The starting design is a helical minibinder of 71 residues, set against an ABC transporter ATP-binding protein from Bacillus, possibly a single domain of it. Every structure and binding effect here is a computed estimate, untested by experiment.

Target: MLKVDGISKQYNKKTVVDNITFNVEKNRILGIIGPNGSGKTTTLQMITGIVNIEQGDCTYEDISLKKNPQKYKRKIAFIADDLNLYENLLGKEYVDFICKLWGAKNNYREKMRELAQMLNMVEQLDSFISTYSKGMKQKIAFIAALSHEPNLLILDEPFNGLDPETLINLKEFLIDYSRKGNSVIFSSHLLDTVEKICTDIIMIKDGKVVYESSVNQTNQKEFIEIEQLYNNLLNERG

Starting binder: MSEAEKELEELKKEIRDGAKDPDLDKEDTDKLVDKIFEFIDKYPELAAEIFNEAAESSSKYSDRFAKYLFI

Co-folded model of the target and the binder:
Amino acid sequence: MLKVDGISKQYNKKTVVDNITFNVEKNRILGIIGPNGSGKTTTLQMITGIVNIEQGDCTYEDISLKKNPQKYKRKIAFIADDLNLYENLLGKEYVDFICKLWGAKNNYREKMRELAQMLNMVEQLDSFISTYSKGMKQKIAFIAALSHEPNLLILDEPFNGLDPETLINLKEFLIDYSRKGNSVIFSSHLLDTVEKICTDIIMIKDGKVVYESSVNQTNQKEFIEIEQLYNNLLNERG
Amino acid sequence: MSEAEKELEELKKEIRDGAKDPDLDKEDTDKLVDKIFEFIDKYPELAAEIFNEAAESSSKYSDRFAKYLFI
């Protein structure tokens, strides 16, 4: 279980994340929705430890990010919207580095090959990342993140710009990953991606949680109500 | 030995020495990772070798790598 407890961040006297609190249990997929600039990305970067938390803390199964950041970070993986890959690496070299960085088990290369087969990236493991399309760069980032077997996967705008087949495959993967006892957090500015796979939703506006609910993916009436609430939130002045 | 090879071996030694140093604080660790990224900006073809050296030597470098790579 992830516990996010009153986290805050300011940049140049402007509060960007303001006392955000929520939990994510095992087997849950949390969608964080809100407009661009609402604080979604900064919130994810604080939870991963990329951005320092000025107030509050995050704990994963009682491991504090502030007290034991290395042990905490071994339980999670983050895939940013704007990928920061080193293009002079072969795909497999990037995966090797990430897995070694996070202390992966000796069999991570088998996991890498399983994931590469599933994502149609087997041949690309031996190609330089400089030759990859944007979609291939995203796929190798997923392979690297998952090969060290995290229990919490955190994704910033993961569905943006994907072709339909890749989108379907990613959604199915996240559902299966969560059913194996893991947790997922992803951000989106589009509610339609949230309604199909999320078990829980939070809405963020101006660095604050303004709505939080568990959702039943089979209850279409509930999603219509959530969509109306989100559209009203987007149409509020200021 | 080329200039790149000399710089590589010197940096690899710094990484291994830092991994063995129980008194290396966070500031010095972060400076060493910063040197790694400066090195690969200068010699991008050697990135895989220096990254592997750092990751195999110690987990103490991982926090700064994660911040550079947003991982």

The binder's third and fourth helices cover a hydrophobic patch formed by the target's Phe97, Leu101 and Trp102, while its second helix rests on target Tyr86. At the rim, binder Glu56 and Asp63 form salt bridges with target Lys100 and Lys73. Each step mutates the baseline, the best design so far.

## Step 1: Phe37Leu and Tyr68Phe

Binder Phe37 packs on target Tyr86, and binder Tyr68 hydrogen-bonds to target Asn84 through a backbone group. In the Phe37Leu/Tyr68Phe variant, predicted binding is far weaker than in the baseline. No reliable pose emerges, so the cause is unclear.

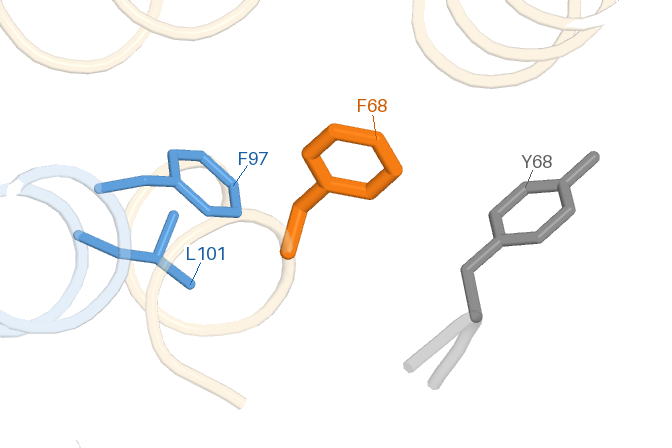
Tyr68Phe overlaid on the earlier pose near target Phe97 and Leu101, with the old side chain gray, the new orange and target residues blue. These views use one predicted model apiece and draw its polar contacts as dashes; only those that persist from model to model count as bonds in the text.

## Step 2: Phe51Leu, Ser59Asp and Phe70Leu

Phe51 touches the target's Tyr86, Leu89 and Phe97, Ser59 hydrogen-bonds to its Gln70, and Phe70 lies on its Ile50. If these mutations are introduced, binding is predicted to improve greatly. Leu51 keeps Phe97, Leu70 adds target Ala80, and Asp59 pairs with target Arg74. Binder Asn52 also gains a hydrogen bond to target Lys100. Charge pairing and better-fitting leucines may both contribute. All three mutations enter the baseline.

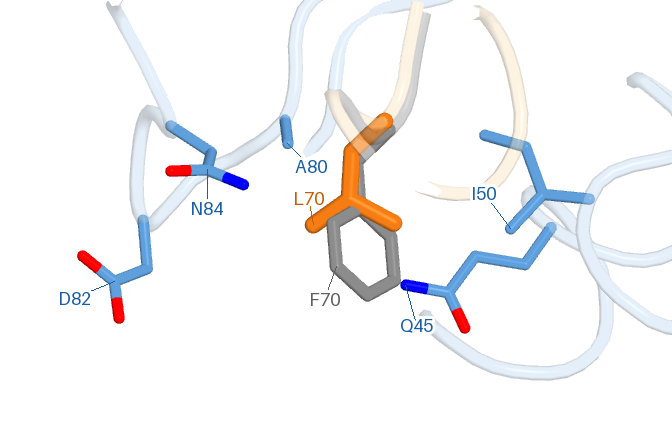
Phe70Leu with target Gln45, Ile50, Ala80, Asp82 and Asn84.

## Step 3: Asp41Lys and Asp63Leu

Asp41 has no steady contact, while Asp63 pairs with target Lys73. Given both mutations, the model expects essentially unaltered binding. Lys41 stays free, and Leu63 packs on target Pro69 and Gln70, perhaps offsetting the lost salt bridge. The baseline stands.

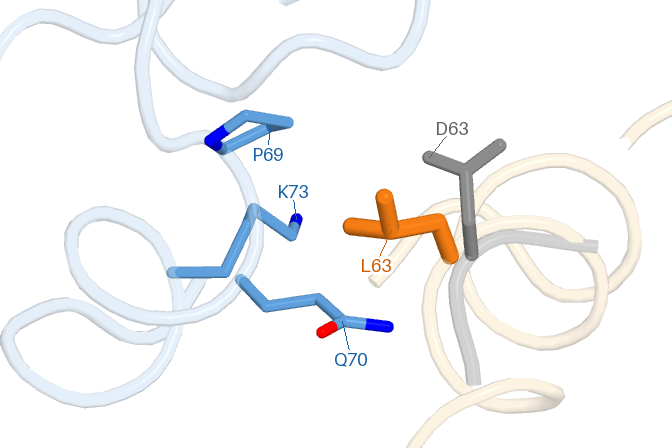
Asp63Leu with target Pro69, Gln70 and Lys73.

## Step 4: Asn52Asp, Asp59Thr and Ile71Val

Binder Asn52, Asp59 and Ile71 contact the target's Lys100, Arg74 and Ile98, respectively. In this variant, the modelled association is much weaker. The pose shifts: Asp52 pairs with Lys100 while binder Glu56 lets go of it, Thr59 loses Arg74, and Val71 moves to target Ile50 and Asn84. The new salt bridge apparently cannot repay these losses.

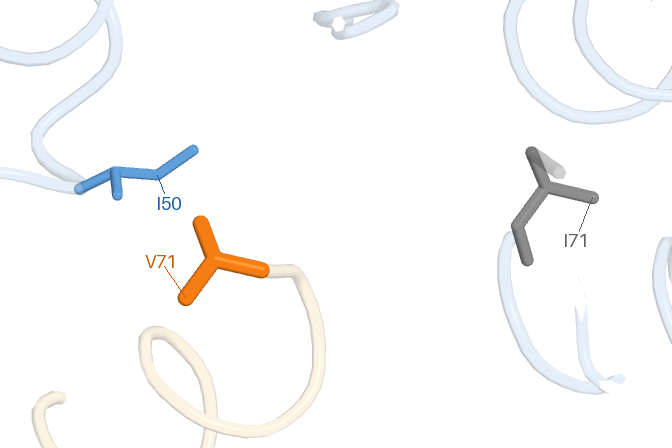
Ile71Val beside target Ile50, with the old binder overlaid on the new pose.

## Step 5: Ile40Met and Asp63Glu

Ile40 packs on target Tyr86, and Asp63 pairs with target Lys73. With these mutations, binding is predicted to stay about the same. Met40 keeps the packing and adds a backbone hydrogen bond to Tyr86, whereas Glu63 only grazes Lys73. That salt bridge again looks dispensable, and the baseline is unchanged.

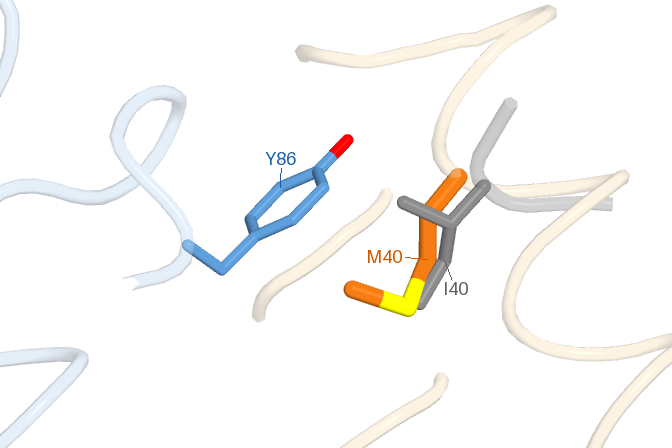
Ile40Met against target Tyr86.

## Step 6: Glu56Gln and Leu69Tyr

Glu56 pairs with target Lys100, and Leu69 rests on target Phe97. Given these mutations, expected binding is sharply diminished. Neutral Gln56 still touches Lys100 but has no salt bridge. Tyr69 spreads onto target Asn84 and Tyr86, while binder Asn52 and Leu70 lose contacts. The larger ring may disturb its neighbours.

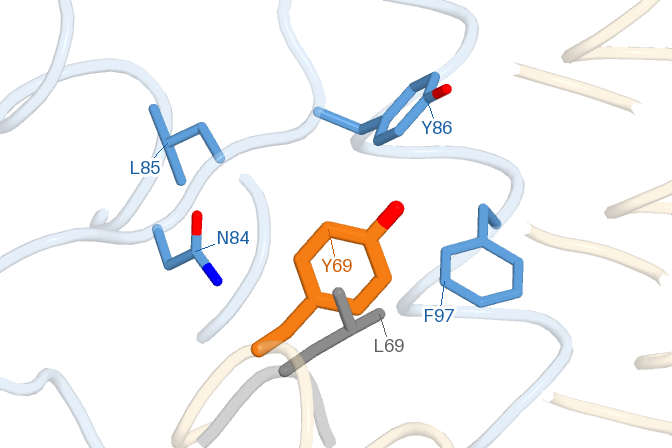
Leu69Tyr among target Asn84, Leu85, Tyr86 and Phe97.

## Step 7: Ala48Tyr and Phe65Leu

Ala48 touches target Glu93, and Phe65 spans target Phe97 and Leu101. In the double mutant, predicted binding is far weaker. Tyr48 reaches target Asp96 as well, but Leu65 retains only Leu101. Losing aromatic packing on Phe97, at the centre of the patch, is a plausible cause.

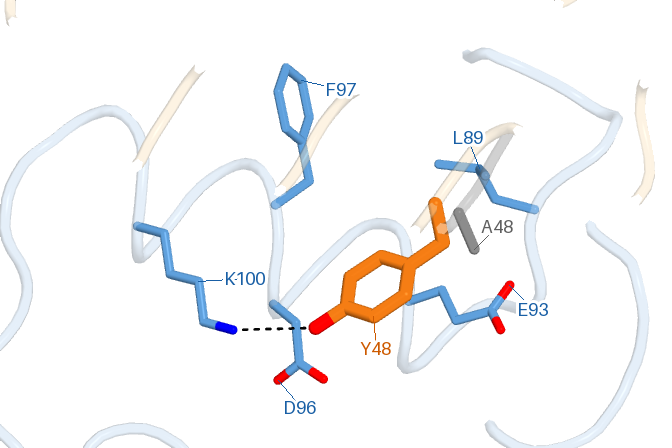
Ala48Tyr with target Leu89, Glu93, Asp96, Phe97 and Lys100.

## Step 8: Glu56Asn, Ser62Ala and Asp63Lys

Glu56 and Asp63 pair with the target's Lys100 and Lys73, and Ser62 hydrogen-bonds to its Gln70 and touches its Leu101. If all three mutations are made, binding is expected to weaken greatly. The model cannot place this binder with confidence. Removing two acids and adding a lysine may suit this positively charged rim poorly.

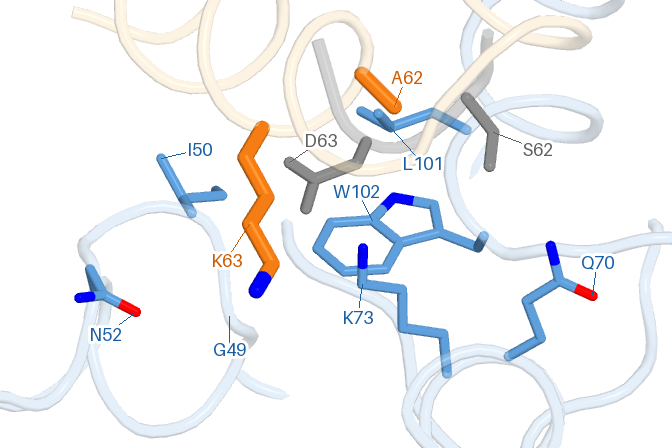
Asp63Lys and Ser62Ala near target Asn52, Gln70, Lys73, Leu101 and Trp102.

## Step 9: Pro44Lys and Asn52Asp

Pro44 touches target Asn88, and binder Asn52 hydrogen-bonds to target Lys100. Given this pair of mutations, the model expects diminished binding. Lys44 keeps its contact and Asp52 gains a salt bridge to Lys100, so the contacts do not explain the decline. Proline's loop rigidity may matter, or nearby target Asp96 may repel Asp52.

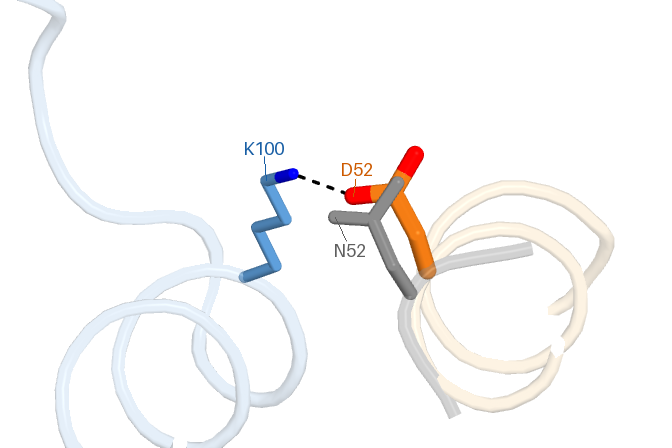
Asn52Asp beside target Lys100.

## Step 10: Ala47Glu, Leu51Phe and Phe65Thr

Ala47 brushes target Leu89, Leu51 packs on target Phe97, and Phe65 covers Phe97 and Leu101. In this variant, computed binding is much weaker, and the pose is uncertain. A small polar threonine is probably a poor substitute for the ring at 65, though the other mutations may share the blame.

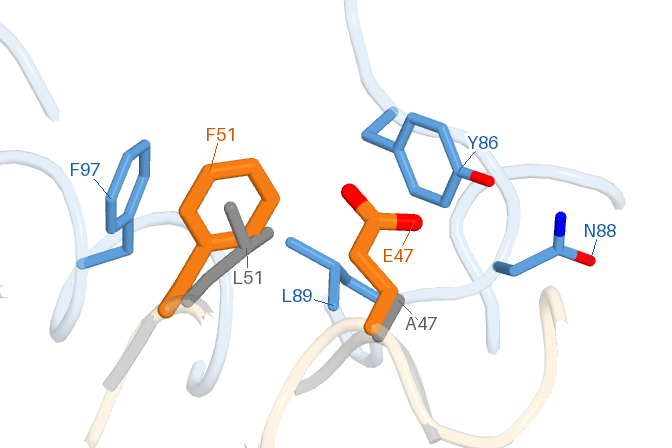
Leu51Phe and Ala47Glu overlaid on the earlier pose, with target Tyr86, Asn88, Leu89 and Phe97.

## Step 11: Pro44Asn and Ile71Val

Pro44 contacts target Asn88, and the terminal Ile71 contacts target Ile98. If both are replaced, binding is predicted to fall steeply. There is no dependable pose to inspect, but each position has now changed in two unfavourable variants, hinting that the original residues matter.

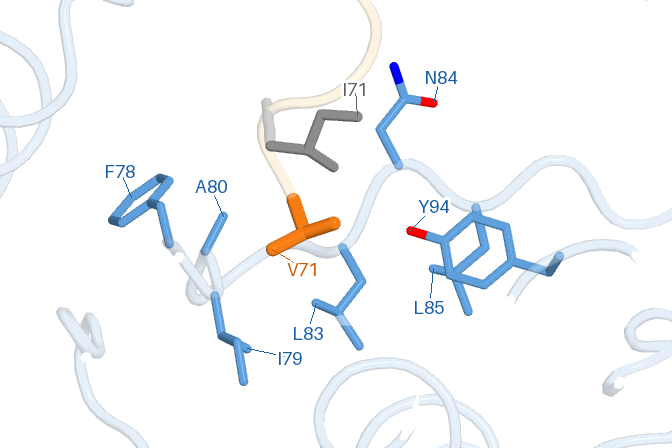
Ile71Val overlaid on the earlier pose near target Phe78, Ala80, Asn84 and Tyr94.

## Step 12: Asn52Met and Tyr68Lys

Binder Asn52 hydrogen-bonds to target Lys100, and Tyr68 has its backbone-mediated bond to target Asn84. Given these mutations, the model expects improved binding. Met52 lies across the target's Asp96, Phe97 and Lys100, while Lys68 only skims Asn84 and binder Glu56 loses its salt bridge. Methionine's flexible nonpolar chain probably extends the packing around Phe97, though its effect is not isolated. Both mutations are carried forward.

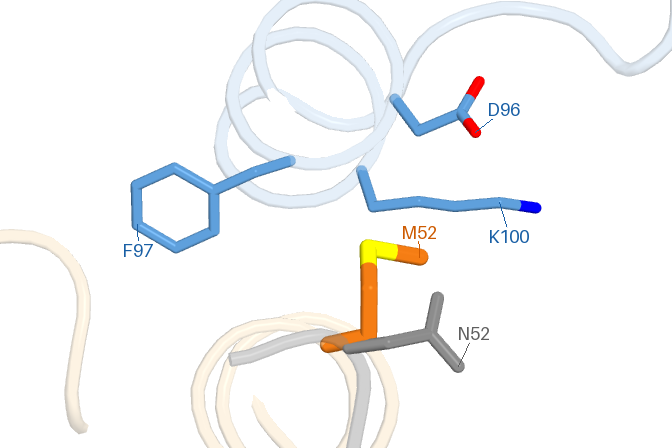
Asn52Met across target Asp96, Phe97 and Lys100.

## Step 13: Asp63Lys and Leu70Phe

Asp63 pairs with target Lys73, and Leu70 sits on target Ile50. In this variant, predicted binding is far below the baseline. Lys63 hydrogen-bonds to target Asn52, and Phe70 additionally reaches target Phe78, Ala80 and Trp102. However, the binder shifts and loses its hold on Tyr86 through Ile40 and on Arg74 through Asp59. Ring bulk or repulsion from Lys73 could be responsible.

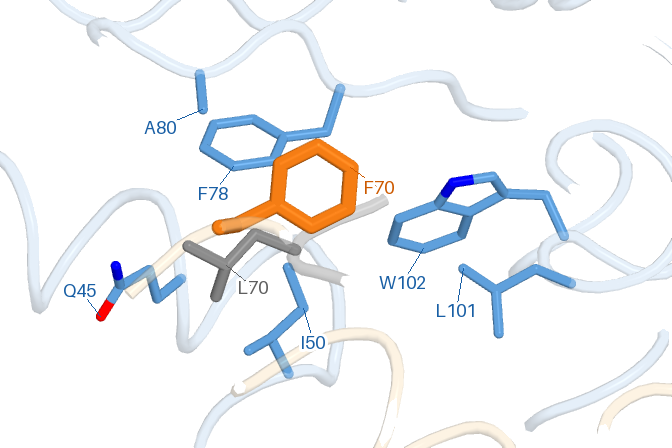
Leu70Phe among target Ile50, Phe78, Ala80 and Trp102.

## Step 14: Asp63Glu and Leu69Ile

Asp63 again starts paired with target Lys73, and Leu69 packed on target Phe97. With these mutations, binding is expected to weaken greatly. Ile69 keeps Phe97, but the pose moves, Glu63 leaves Lys73, and binder Ser62 and Asp59 lose contacts. Since Glu63 appeared tolerable in step 5, suspicion falls on isoleucine, whose early branching fits helices less comfortably.

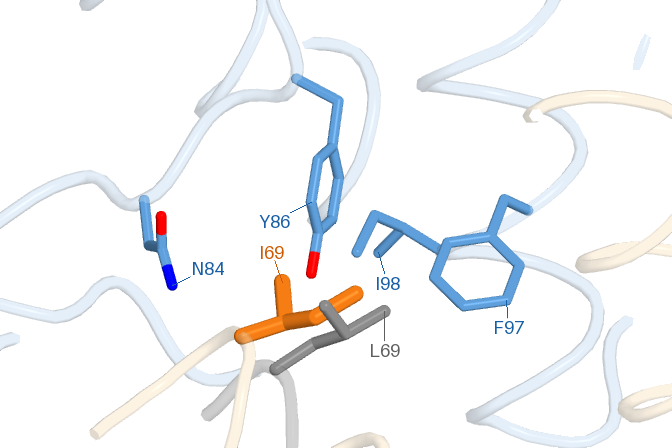
Leu69Ile with target Asn84, Tyr86, Phe97 and Ile98.

## Step 15: Ile40Phe and Ala55Met

Ile40 rests on target Tyr86, and Ala55 nestles against target Phe97, Lys100 and Leu101. Given both enlargements, expected binding is greatly diminished. Phe40 adds target Asn88 and Leu89, and Met55 keeps alanine's partners, but binder Glu56, Ser62 and Phe65 lose contacts. Methionine may wedge the surfaces apart.

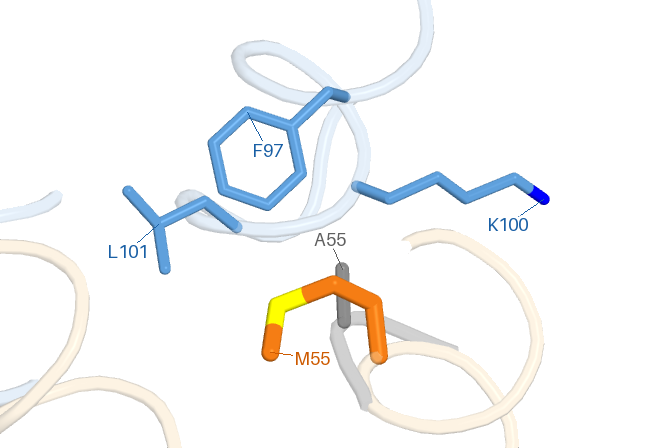
Ala55Met against target Phe97, Lys100 and Leu101.

## Step 16: Ile40Leu, Pro44Tyr and Ile71Leu

Ile40 packs on target Tyr86, Pro44 lightly touches target Asn88, and Ile71 packs on target Ile98. In the triple mutant, modelled binding is much weaker. Without a trustworthy pose the cause stays open, although positions 44 and 71 are involved again.

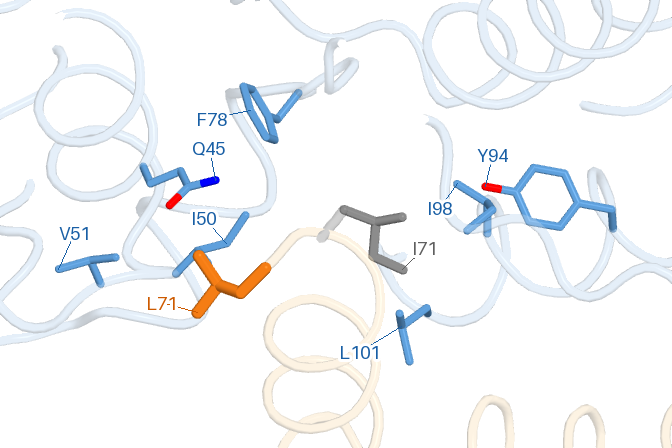
Ile71Leu overlaid on the earlier pose near target Ile50, Phe78, Tyr94 and Ile98.

## Step 17: Ala48Tyr and Ser62Ala

Ala48 touches target Glu93, while Ser62 hydrogen-bonds to target Gln70 and packs on Leu101 and Trp102. If these mutations are introduced, binding is predicted to improve. Tyr48 packs on Glu93 and target Asp96, hydrogen-bonding to the latter, and Ala62 keeps Leu101. Tyrosine's ring and hydroxyl plausibly suit this acidic edge. Both mutations are kept, and their showing here suggests that their companion mutations caused the declines in steps 7 and 8.

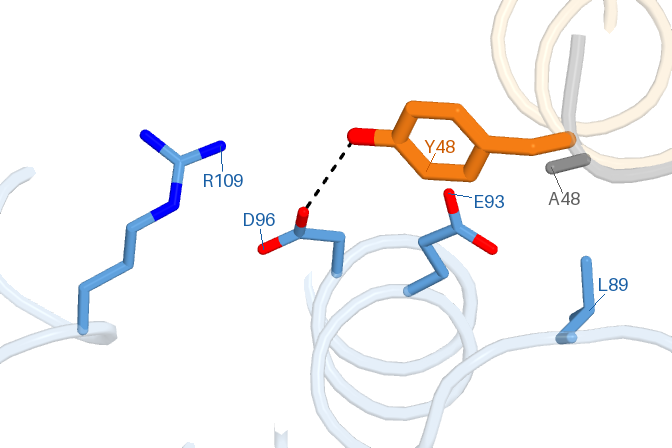
Ala48Tyr with target Leu89, Glu93, Asp96 and Arg109.

## The resulting design

The best design combines steps 2, 12 and 17. It has a confidently modelled interface and is predicted to bind far better than the start.

Final binder: MSEAEKELEELKKEIRDGAKDPDLDKEDTDKLVDKIFEFIDKYPELAYEILMEAAESSDKYADRFAKKLLI

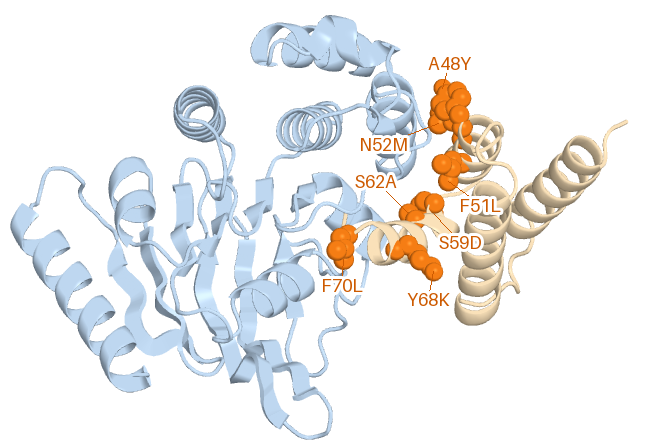
The final complex, with the target pale blue, the binder pale orange and the mutated side chains as orange spheres.

## What this target wants

The predictions favour close nonpolar packing around target Phe97 and Leu101, supplied by binder Leu51, Met52, Phe65 and Leu69, with small alanines at 55 and 62. Binder Leu70 and Ile71 extend this surface to target Ala80 and Ile98. On the other flank, Ile40 meets target Tyr86, Pro44 meets Asn88, and Tyr48 donates a hydrogen bond to Asp96.

Salt bridges seem secondary. Position 63 appears to accept aspartate, glutamate or leucine, and in the final model Asp59 simply packs on target Gln70.

Because mutations came in groups, the warnings are inferences. The predictions argue against shrinking Phe65, enlarging Ala55, restoring phenylalanine at 51 or 70, replacing Pro44, Leu69 or Ile71, and placing aspartate at 52 or lysine at 63. Above all, they disfavour added local contacts that come at the cost of the packing around them.